The target is a bacterial DUF2293 domain-containing protein.

Target sequence: MAGSNPPDLVAIIAIKDWTCASCGETGDILKMEDAGPLCLGCADLGHLEFLPAGDAALTRRAKKASGLSAVVVRWSRSRKRYERQGILAEPEAIEQAEQQCLSDAEARARRRERDQERRADEDLAFQADFATAILAQFPRCPAGRAESIARHAGTRGSGRVGRSASGRALDPEAVCLAVAASVRHEDTDYDELLMSGVDRHAARDRVYDTVEMVLTSWRK

Starting minibinder sequence: GISKEEKVKKPRMVKEFREKAKEFKGEGRGSVAMMFMKGFLNSDDEDMAGMYFFAAVQKAKRLGLSKEELEEIYEKALEIYKEVKREVEQ

In silico complex, binder last:
Amino acid sequence: MAGSNPPDLVAIIAIKDWTCASCGETGDILKMEDAGPLCLGCADLGHLEFLPAGDAALTRRAKKASGLSAVVVRWSRSRKRYERQGILAEPEAIEQAEQQCLSDAEARARRRERDQERRADEDLAFQADFATAILAQFPRCPAGRAESIARHAGTRGSGRVGRSASGRALDPEAVCLAVAASVRHEDTDYDELLMSGVDRHAARDRVYDTVEMVLTSWRK
Amino acid sequence: GISKEEKVKKPRMVKEFREKAKEFKGEGRGSVAMMFMKGFLNSDDEDMAGMYFFAAVQKAKRLGLSKEELEEIYEKALEIYKEVKREVEQ
């Protein structure tokens, strides 16, 4: 016979009193058969444990690892339908699934740490290269200042020379622009002019000579 | 309490359902029919009837029955239920 996987076995959470058609006992979950409702023991499901719905990966893994499983449903009076509540699965399969989910979480955490360390190392390498490029173009710039400029240029979200394409960021003209921007903000009244209401173009014009004087002094 | 007449009618009807269920050809189809008939028999208990109907549909799915085949079994089960009910009430 061309095989198709059979649909899942289904068990029902009891919402009112009932008795097993085979043994006369009761329970929280029943399996309905043509003989009547059966308790899990009489339905040969008594060795299974209930795993509540909520974690799709956990449920999928537990079901896959379990030799026998059933879907557990409950009648919803308000919605007028049976709604999935979880599964019955072998205890060992549930434990295995929980361990797999834990291992995945740990692996993701380790990958995040490695990515953070790699980015930090890349940041330091870029800053060192940038500072070197500054001092090549501006030999008399103080080394501490060059390092500060390079650190600021490497900061994402600064609105200045970013971390994109490091080759372009180390272009002599791009380096010069970054240095000039730092001088404008740190060594002139530019920011104070902007806060007082002077437009950017006028503020840049007013500090231009000061910026050029500093840059010229660092080139020599 | 359940009346004396009801205590005799339901078991007798179930016995007749079992005999009629044998007339369904194909593995498991009689069991599906039996679940429908017990659902009809338990119409005064909405929860029990609902469990039988739900179980019938789930079993039909496991058997690979088409929607049309399931509807045919349902209709025949209803006819049997009505016939047996009339016979028992005479």

All structures and changes in binding described here are computed predictions, not laboratory measurements.

## Variant 1: S31E

Each variant is compared with the template, the best design so far, which at first is the starting sequence. What happens when S31E replaces a small serine in the binder's second helix with a longer, negatively charged glutamate?

Result: The variant is predicted to bind far better and becomes the template. Binder Ser31 hydrogen-bonds to target Asp34, whereas Glu31 rests against it without that bond and brings two negative charges together, which hardly explains a gain. The benefit may lie elsewhere: binder Lys59 gains a salt bridge to target Asp199, and binder Arg62 gains hydrogen bonds to the backbone of target Asp8 and Leu194.

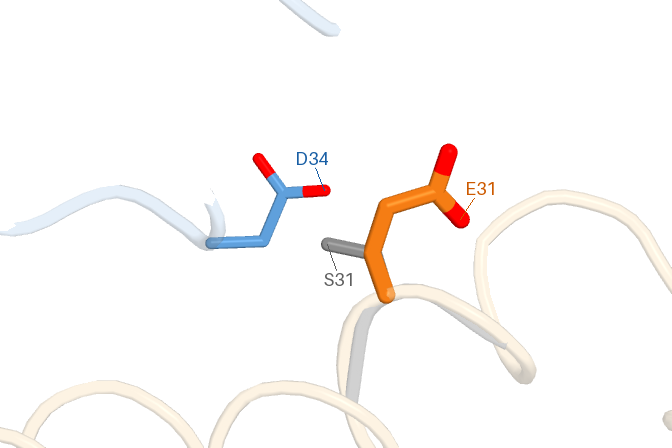
Close-up of S31E, with the old side chain in gray, the new one in orange and target Asp34 in blue. The close-ups each come from a single predicted structure, whose polar contacts are dashed; the description keeps to bonds found in a majority of the models.

## Variant 2: F54I

Can a branched aliphatic side chain stand in for an aromatic ring, as with F54I in the binder's third helix?

Result: Predicted binding is far worse, and the template keeps Phe54. Its ring lies against target Val10, Ile12, Val73 and Tyr82, while with isoleucine the binder cannot be placed reliably on the target. Isoleucine is also hydrophobic, so this patch probably needs the ring's size and shape as well.

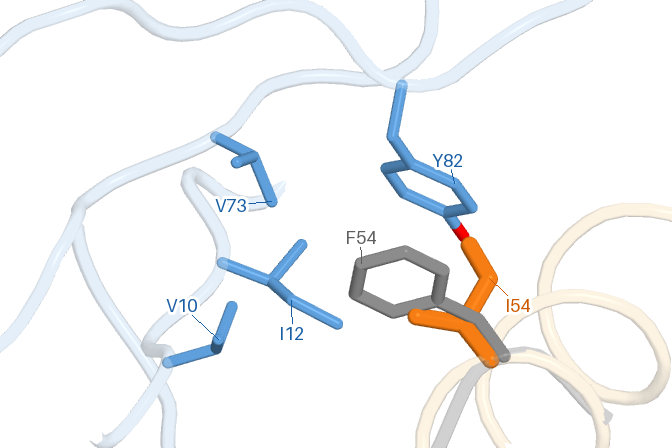
F54I is shown with target Val10, Ile12, Val73 and Tyr82.

## Variant 3: K38Q

K38Q trades a positive charge in the binder's second helix for a neutral amide. Which way does the prediction move?

Result: This variant is predicted to bind better, and K38Q is carried forward. Binder Lys38 hydrogen-bonds to the backbone of target Asp34 and Ala35, and Gln38 keeps only the bond to Asp34. The contacts alone do not account for the improvement, though a neutral amide may be easier to withdraw from water than a charged amine.

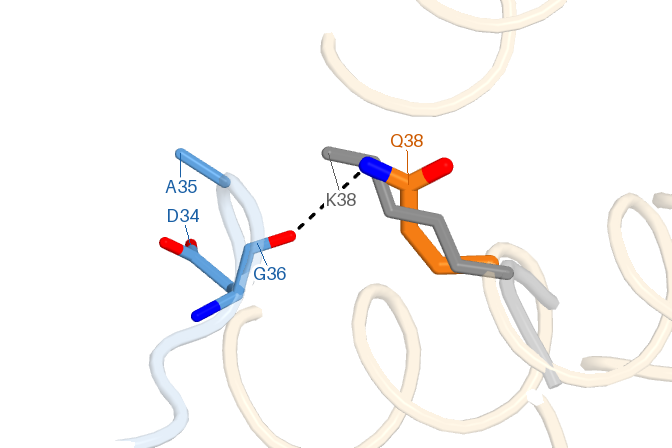
K38Q appears beside target Asp34, Ala35 and Gly36.

## Variant 4: Y52F

How much does a hydroxyl group matter, when Y52F removes one from a ring in the binder's third helix?

Result: The design is predicted to bind better without it, so Y52F joins the template. Both rings sit against target Met32 and Gly36. The tyrosine makes no hydrogen bond to the target, so phenylalanine plausibly offers the same packing without a polar group that lacks a partner.

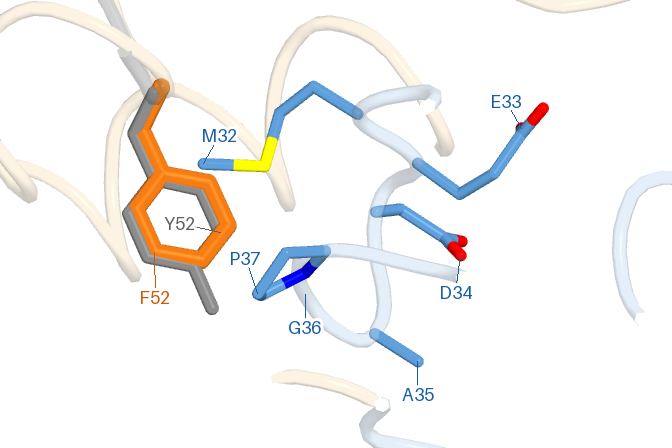
Y52F is shown with the target stretch from Met32 to Pro37.

## Variant 5: M35Y

What follows when M35Y puts an aromatic ring in place of a flexible methionine in the binder's second helix?

Result: The variant is predicted to bind much worse, and Met35 stays. Either side chain touches target Glu33 and Asp34, but with tyrosine the charge of binder Glu31 no longer lies close to target Asp34. Although that sounds favorable, it may signal that the rigid ring shifts the helix against the target.

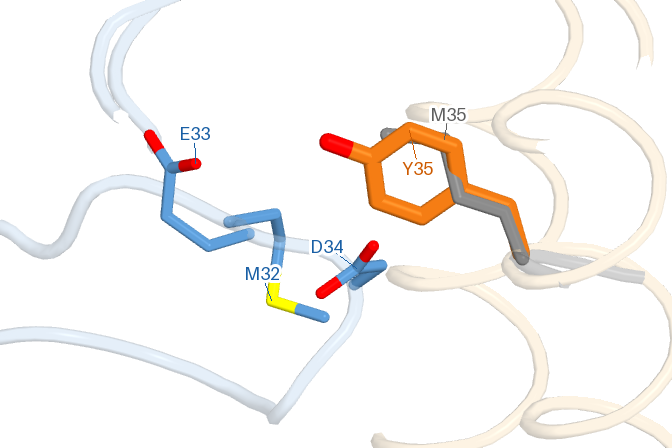
A view of M35Y with target Met32, Glu33 and Asp34.

## Variant 6: M51F

In the binder's third helix, M51F exchanges methionine for a larger hydrophobic side chain. Does the extra surface help or hinder?

Result: Modelled binding is far worse, and the change is dropped. Binder Met51 nestles against target Ile12, Leu30 and Met32, all on strands, and the phenylalanine variant has no dependable bound arrangement. Methionine can bend to follow such a surface, which a stiff ring presumably cannot.

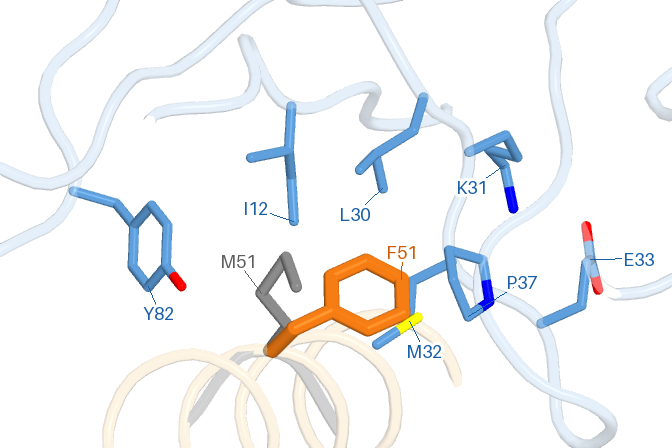
M51F is shown among target residues including Ile12, Leu30 and Met32.

## Variant 7: D45K

What does reversing a charge do in a binder loop, where D45K turns aspartate into lysine?

Result: The reversed design is predicted to bind far worse, so the template retains Asp45. That aspartate forms a salt bridge with target Lys16, while Lys45 finds no lasting partner. The salt bridge from binder Asp47 to target Arg77 disappears too. A likely reading is that this positive part of the target repels the new lysine and unsettles its neighbors.

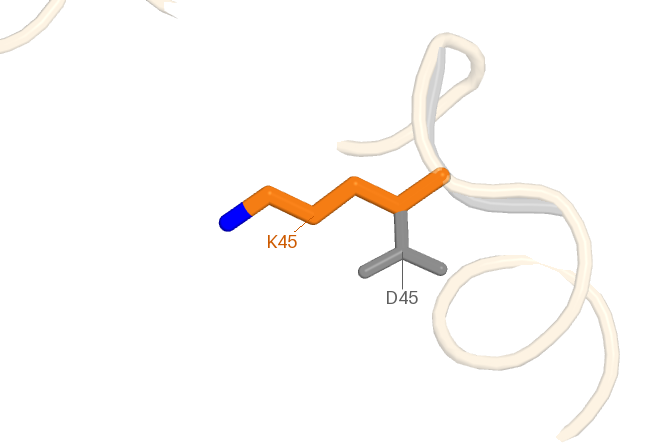
Close-up of D45K, with no target residue near enough to be drawn.

## Variant 8: M34H

M34H brings a polar ring into the binder's second helix. How does it compare with methionine?

Result: The histidine variant is predicted to bind worse and is set aside. Binder Met34 and His34 both lean on target Asp34, and histidine adds no hydrogen bond or salt bridge. It may therefore pay the cost of shielding a polar group from water and get little in return.

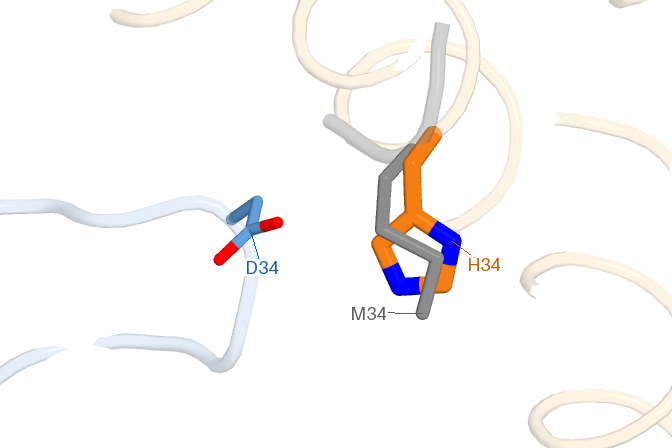
The binder change M34H is shown next to target Asp34.

## Variant 9: M35W

How does tryptophan, the largest side chain, fare when M35W places it in the binder's second helix?

Result: Binding is predicted to be much worse, and the template is unchanged. Where binder Met35 fits against target Glu33 and Asp34, the tryptophan variant yields no trustworthy model of the complex. Together with M35Y, this suggests that a broad, rigid ring is the wrong shape here.

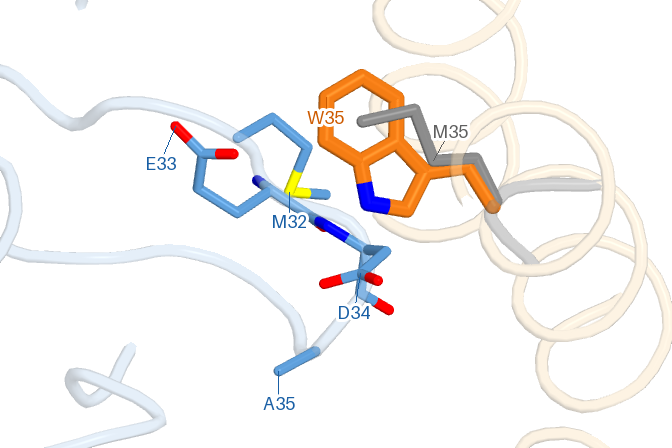
M35W appears with target Met32, Glu33, Asp34 and Ala35.

## Variant 10: F54L

Leucine branches one carbon farther from the backbone than isoleucine. What does F54L do in the binder's third helix?

Result: It is predicted to bind worse than the template, which keeps Phe54. Binder Leu54 still reaches target Ile12 and Tyr82 but loses Val10 and Val73. A new hydrogen bond from binder Gln58 to the backbone of target Asp8 apparently fails to make up for the poorer coverage of the hydrophobic patch.

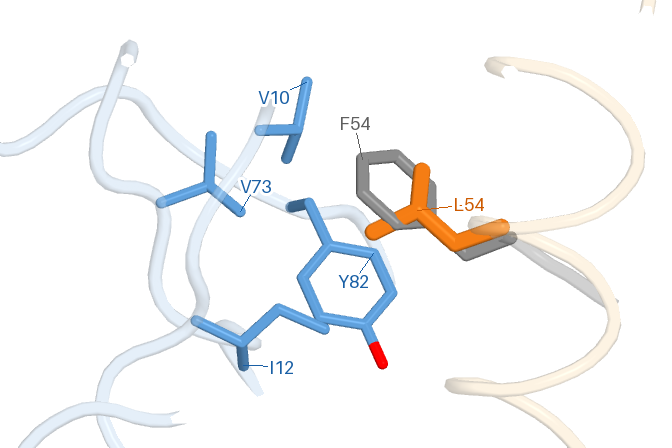
A view of F54L with target Val10, Ile12, Val73 and Tyr82.

## Variant 11: F54M

What about a longer, more pliable chain at the same binder position, with F54M?

Result: This variant is predicted to bind far worse and is not kept. Binder Met54 touches target Val10, Ile12 and Tyr82, missing only Val73. It retains more of the ring's partners than leucine does yet suffers a larger setback, so the partners alone do not explain the order. The ring's flatness and rigidity may matter along with its reach.

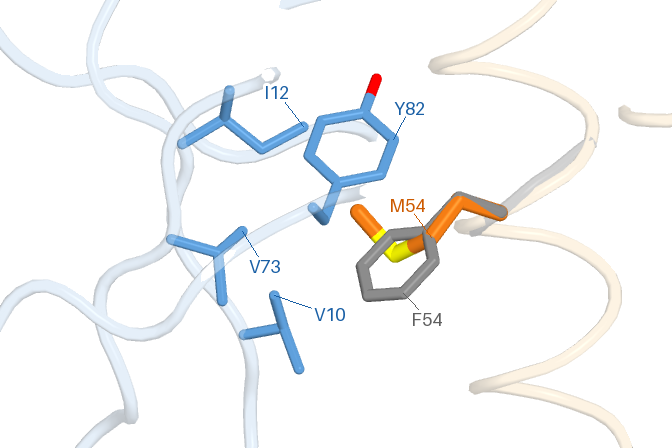
F54M is shown beside target Val10, Ile12, Val73 and Tyr82.

## Variant 12: Q38I

Q38I keeps this position in the binder's second helix neutral but makes it hydrophobic. What is the effect?

Result: Computed binding is much worse, and Gln38 remains. Its amide hydrogen-bonds to the backbone of target Asp34, which an isoleucine side chain cannot do, and the variant's placement on the target becomes uncertain. Lysine and glutamine can both donate a hydrogen bond, so that ability seems important here.

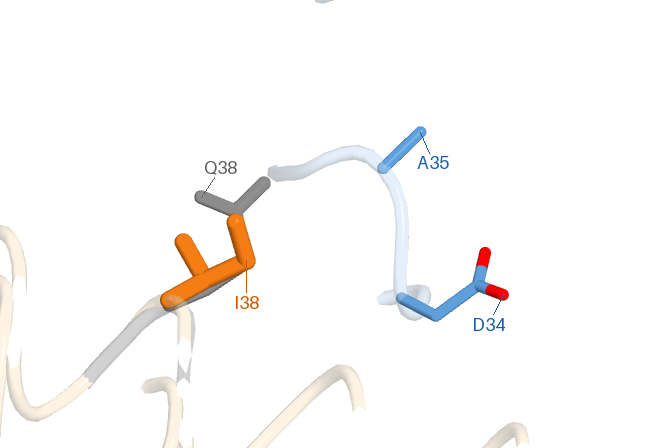
Q38I appears with target Asp34 and Ala35.

## Variant 13: K61A

What happens when K61A trims a long, charged side chain in the binder's third helix to a methyl group?

Result: The variant is predicted to bind about as well as the template, which stays as it is. Binder Lys61 only grazes target Pro7, and the same holds for alanine. The position appears to lie at the rim of the interface, where neither side chain contributes much.

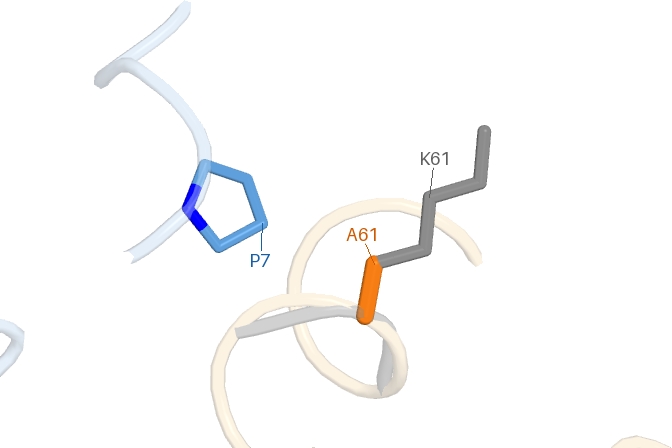
Close-up of K61A with target Pro7.

## Variant 14: M35L

Leucine is close to methionine in size and is also hydrophobic. How does M35L fare in the binder's second helix?

Result: The design is predicted to bind worse, and methionine is retained. Binder Leu35 meets the same target residues, Glu33 and Asp34, so no lost partner explains the decline. With a branched chain and both aromatic replacements falling short, the site probably suits methionine's slender, flexible shape.

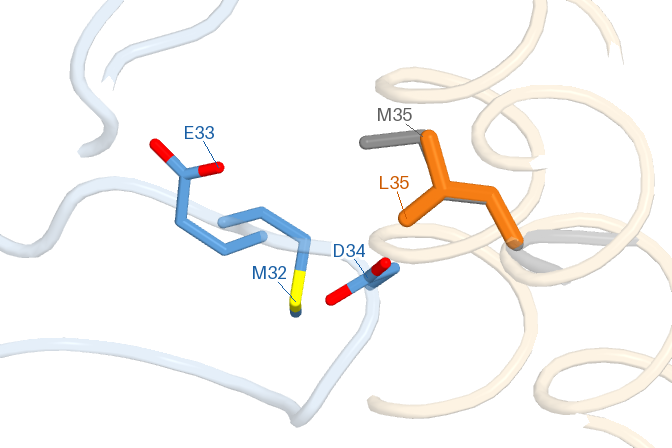
M35L is shown with target Met32, Glu33 and Asp34.

## Variant 15: Q58Y

Q58Y replaces an amide in the binder's third helix with a large ring bearing a hydroxyl. Does that shift the prediction?

Result: Predicted binding is essentially unchanged, and the template keeps Gln58. Glutamine touches target Val10, while tyrosine also reaches target Pro7 and Asp8 and hydrogen-bonds to the Asp8 backbone. These added contacts are with a loop near the start of the target chain, where the cost of holding it still may cancel their benefit.

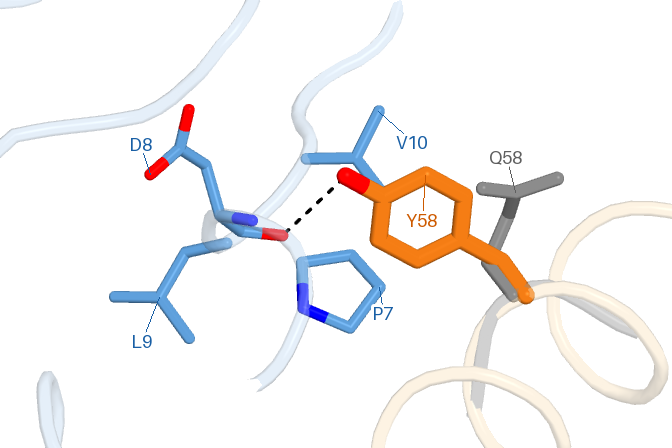
A view of Q58Y with target Pro7, Asp8, Leu9 and Val10.

## Variant 16: G50S

What comes of adding a small polar side chain where there is none, through G50S in the binder's third helix?

Result: The variant is predicted to bind far worse, so Gly50 stays. The glycine only brushes target Tyr82, whereas serine forms a hydrogen bond with it, which by itself does not explain a loss. Target Tyr82 also lies against binder Phe54, so even a small addition may crowd a closely fitted spot.

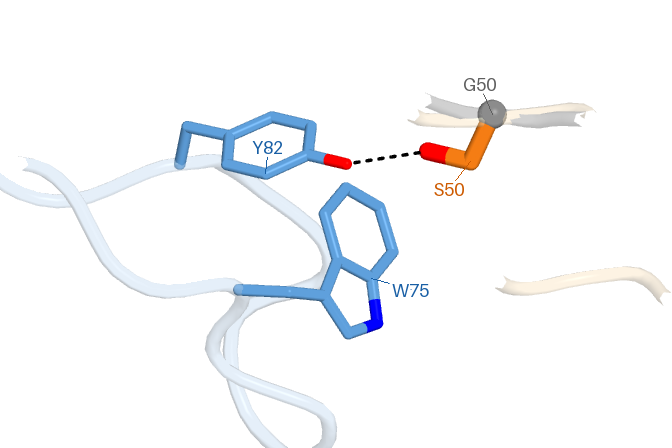
G50S appears beside target Trp75 and Tyr82.

## Variant 17: F52K

F52K swaps a ring in the binder's third helix for a flexible chain with a positive tip. How does the design respond?

Result: It is predicted to bind much worse, and the change is discarded. Binder Phe52 covers target Met32 and Gly36, while with lysine no convincing complex emerges. Phenylalanine outranks both tyrosine and lysine, which points to a preference for a wholly nonpolar side chain.

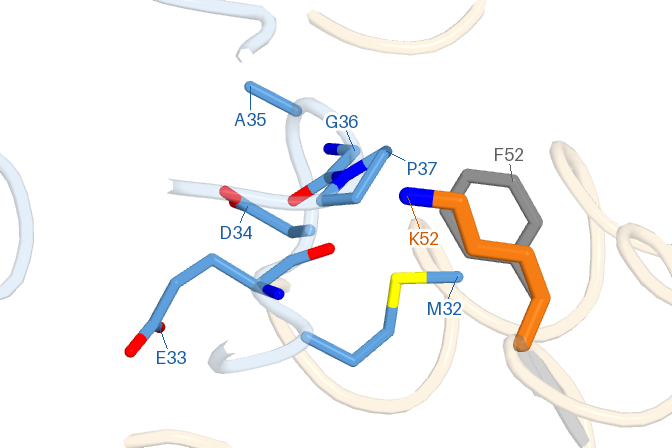
F52K is shown along the target stretch from Met32 to Pro37.

## Variant 18: F54I

The template has acquired K38Q+Y52F since isoleucine was first placed at binder position 54. What does F54I do in this setting?

Result: Once again the variant is predicted to bind far worse, and Phe54 is kept. Without the ring that spans target Val10, Ile12, Val73 and Tyr82, the binder has no well-defined position on the target. The gains elsewhere do not seem to lessen its dependence on that ring.

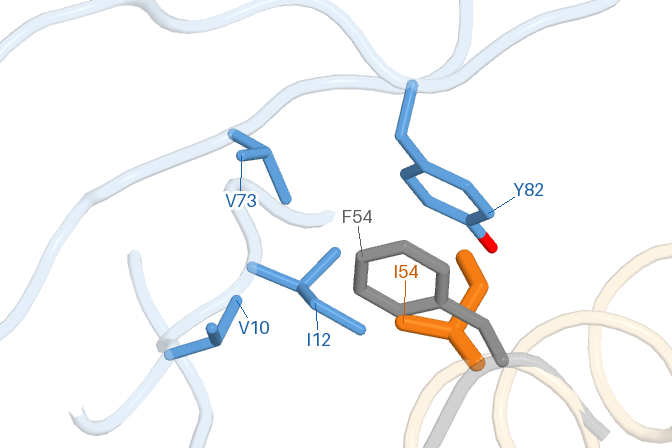
Close-up of F54I with target Val10, Ile12, Val73 and Tyr82.

## The best design and what the target favors

The best design of the series carries S31E+K38Q+Y52F. It is predicted to bind far better than the start, and its interface is modelled with confidence.

Final sequence: GISKEEKVKKPRMVKEFREKAKEFKGEGRGEVAMMFMQGFLNSDDEDMAGMFFFAAVQKAKRLGLSKEELEEIYEKALEIYKEVKREVEQ

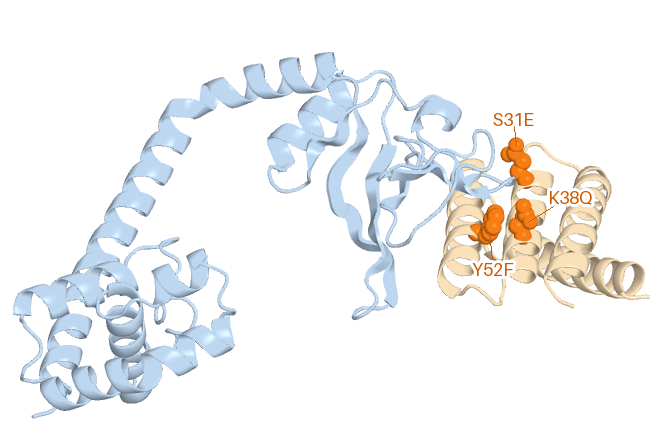
The whole final complex, with the target in pale blue, the binder in pale orange and the side chains that differ from the start as orange spheres.

What, then, does this target want from a binder? The predictions favor a closely fitted hydrophobic face on the binder's third helix: aromatic Phe54 over target Val10, Ile12, Val73 and Tyr82, flexible Met51 against target Ile12, Leu30 and Met32, and nonpolar Phe52 on target Met32 and Gly36. Glycine is preferred to serine at binder position 50.

Along the binder's second helix, they favor methionines at 34 and 35 against target Asp34, and a neutral hydrogen-bond donor, Gln38, for its backbone. Glutamate beats serine at binder position 31, though perhaps indirectly. They also favor acidic binder residues, Asp45 and Asp47, opposite target Lys16 and Arg77.

In the binder, the predictions argue against aliphatic replacements at 54, rings at 35 or 51, leucine at 35, histidine at 34, a positive charge at 45 or 52, and loss of the donor at 38. Positions 58 and 61 tolerate the changes tried. Across the series, an added contact or hydrogen bond is no guarantee of better predicted binding, and the fit of each side chain appears to matter more.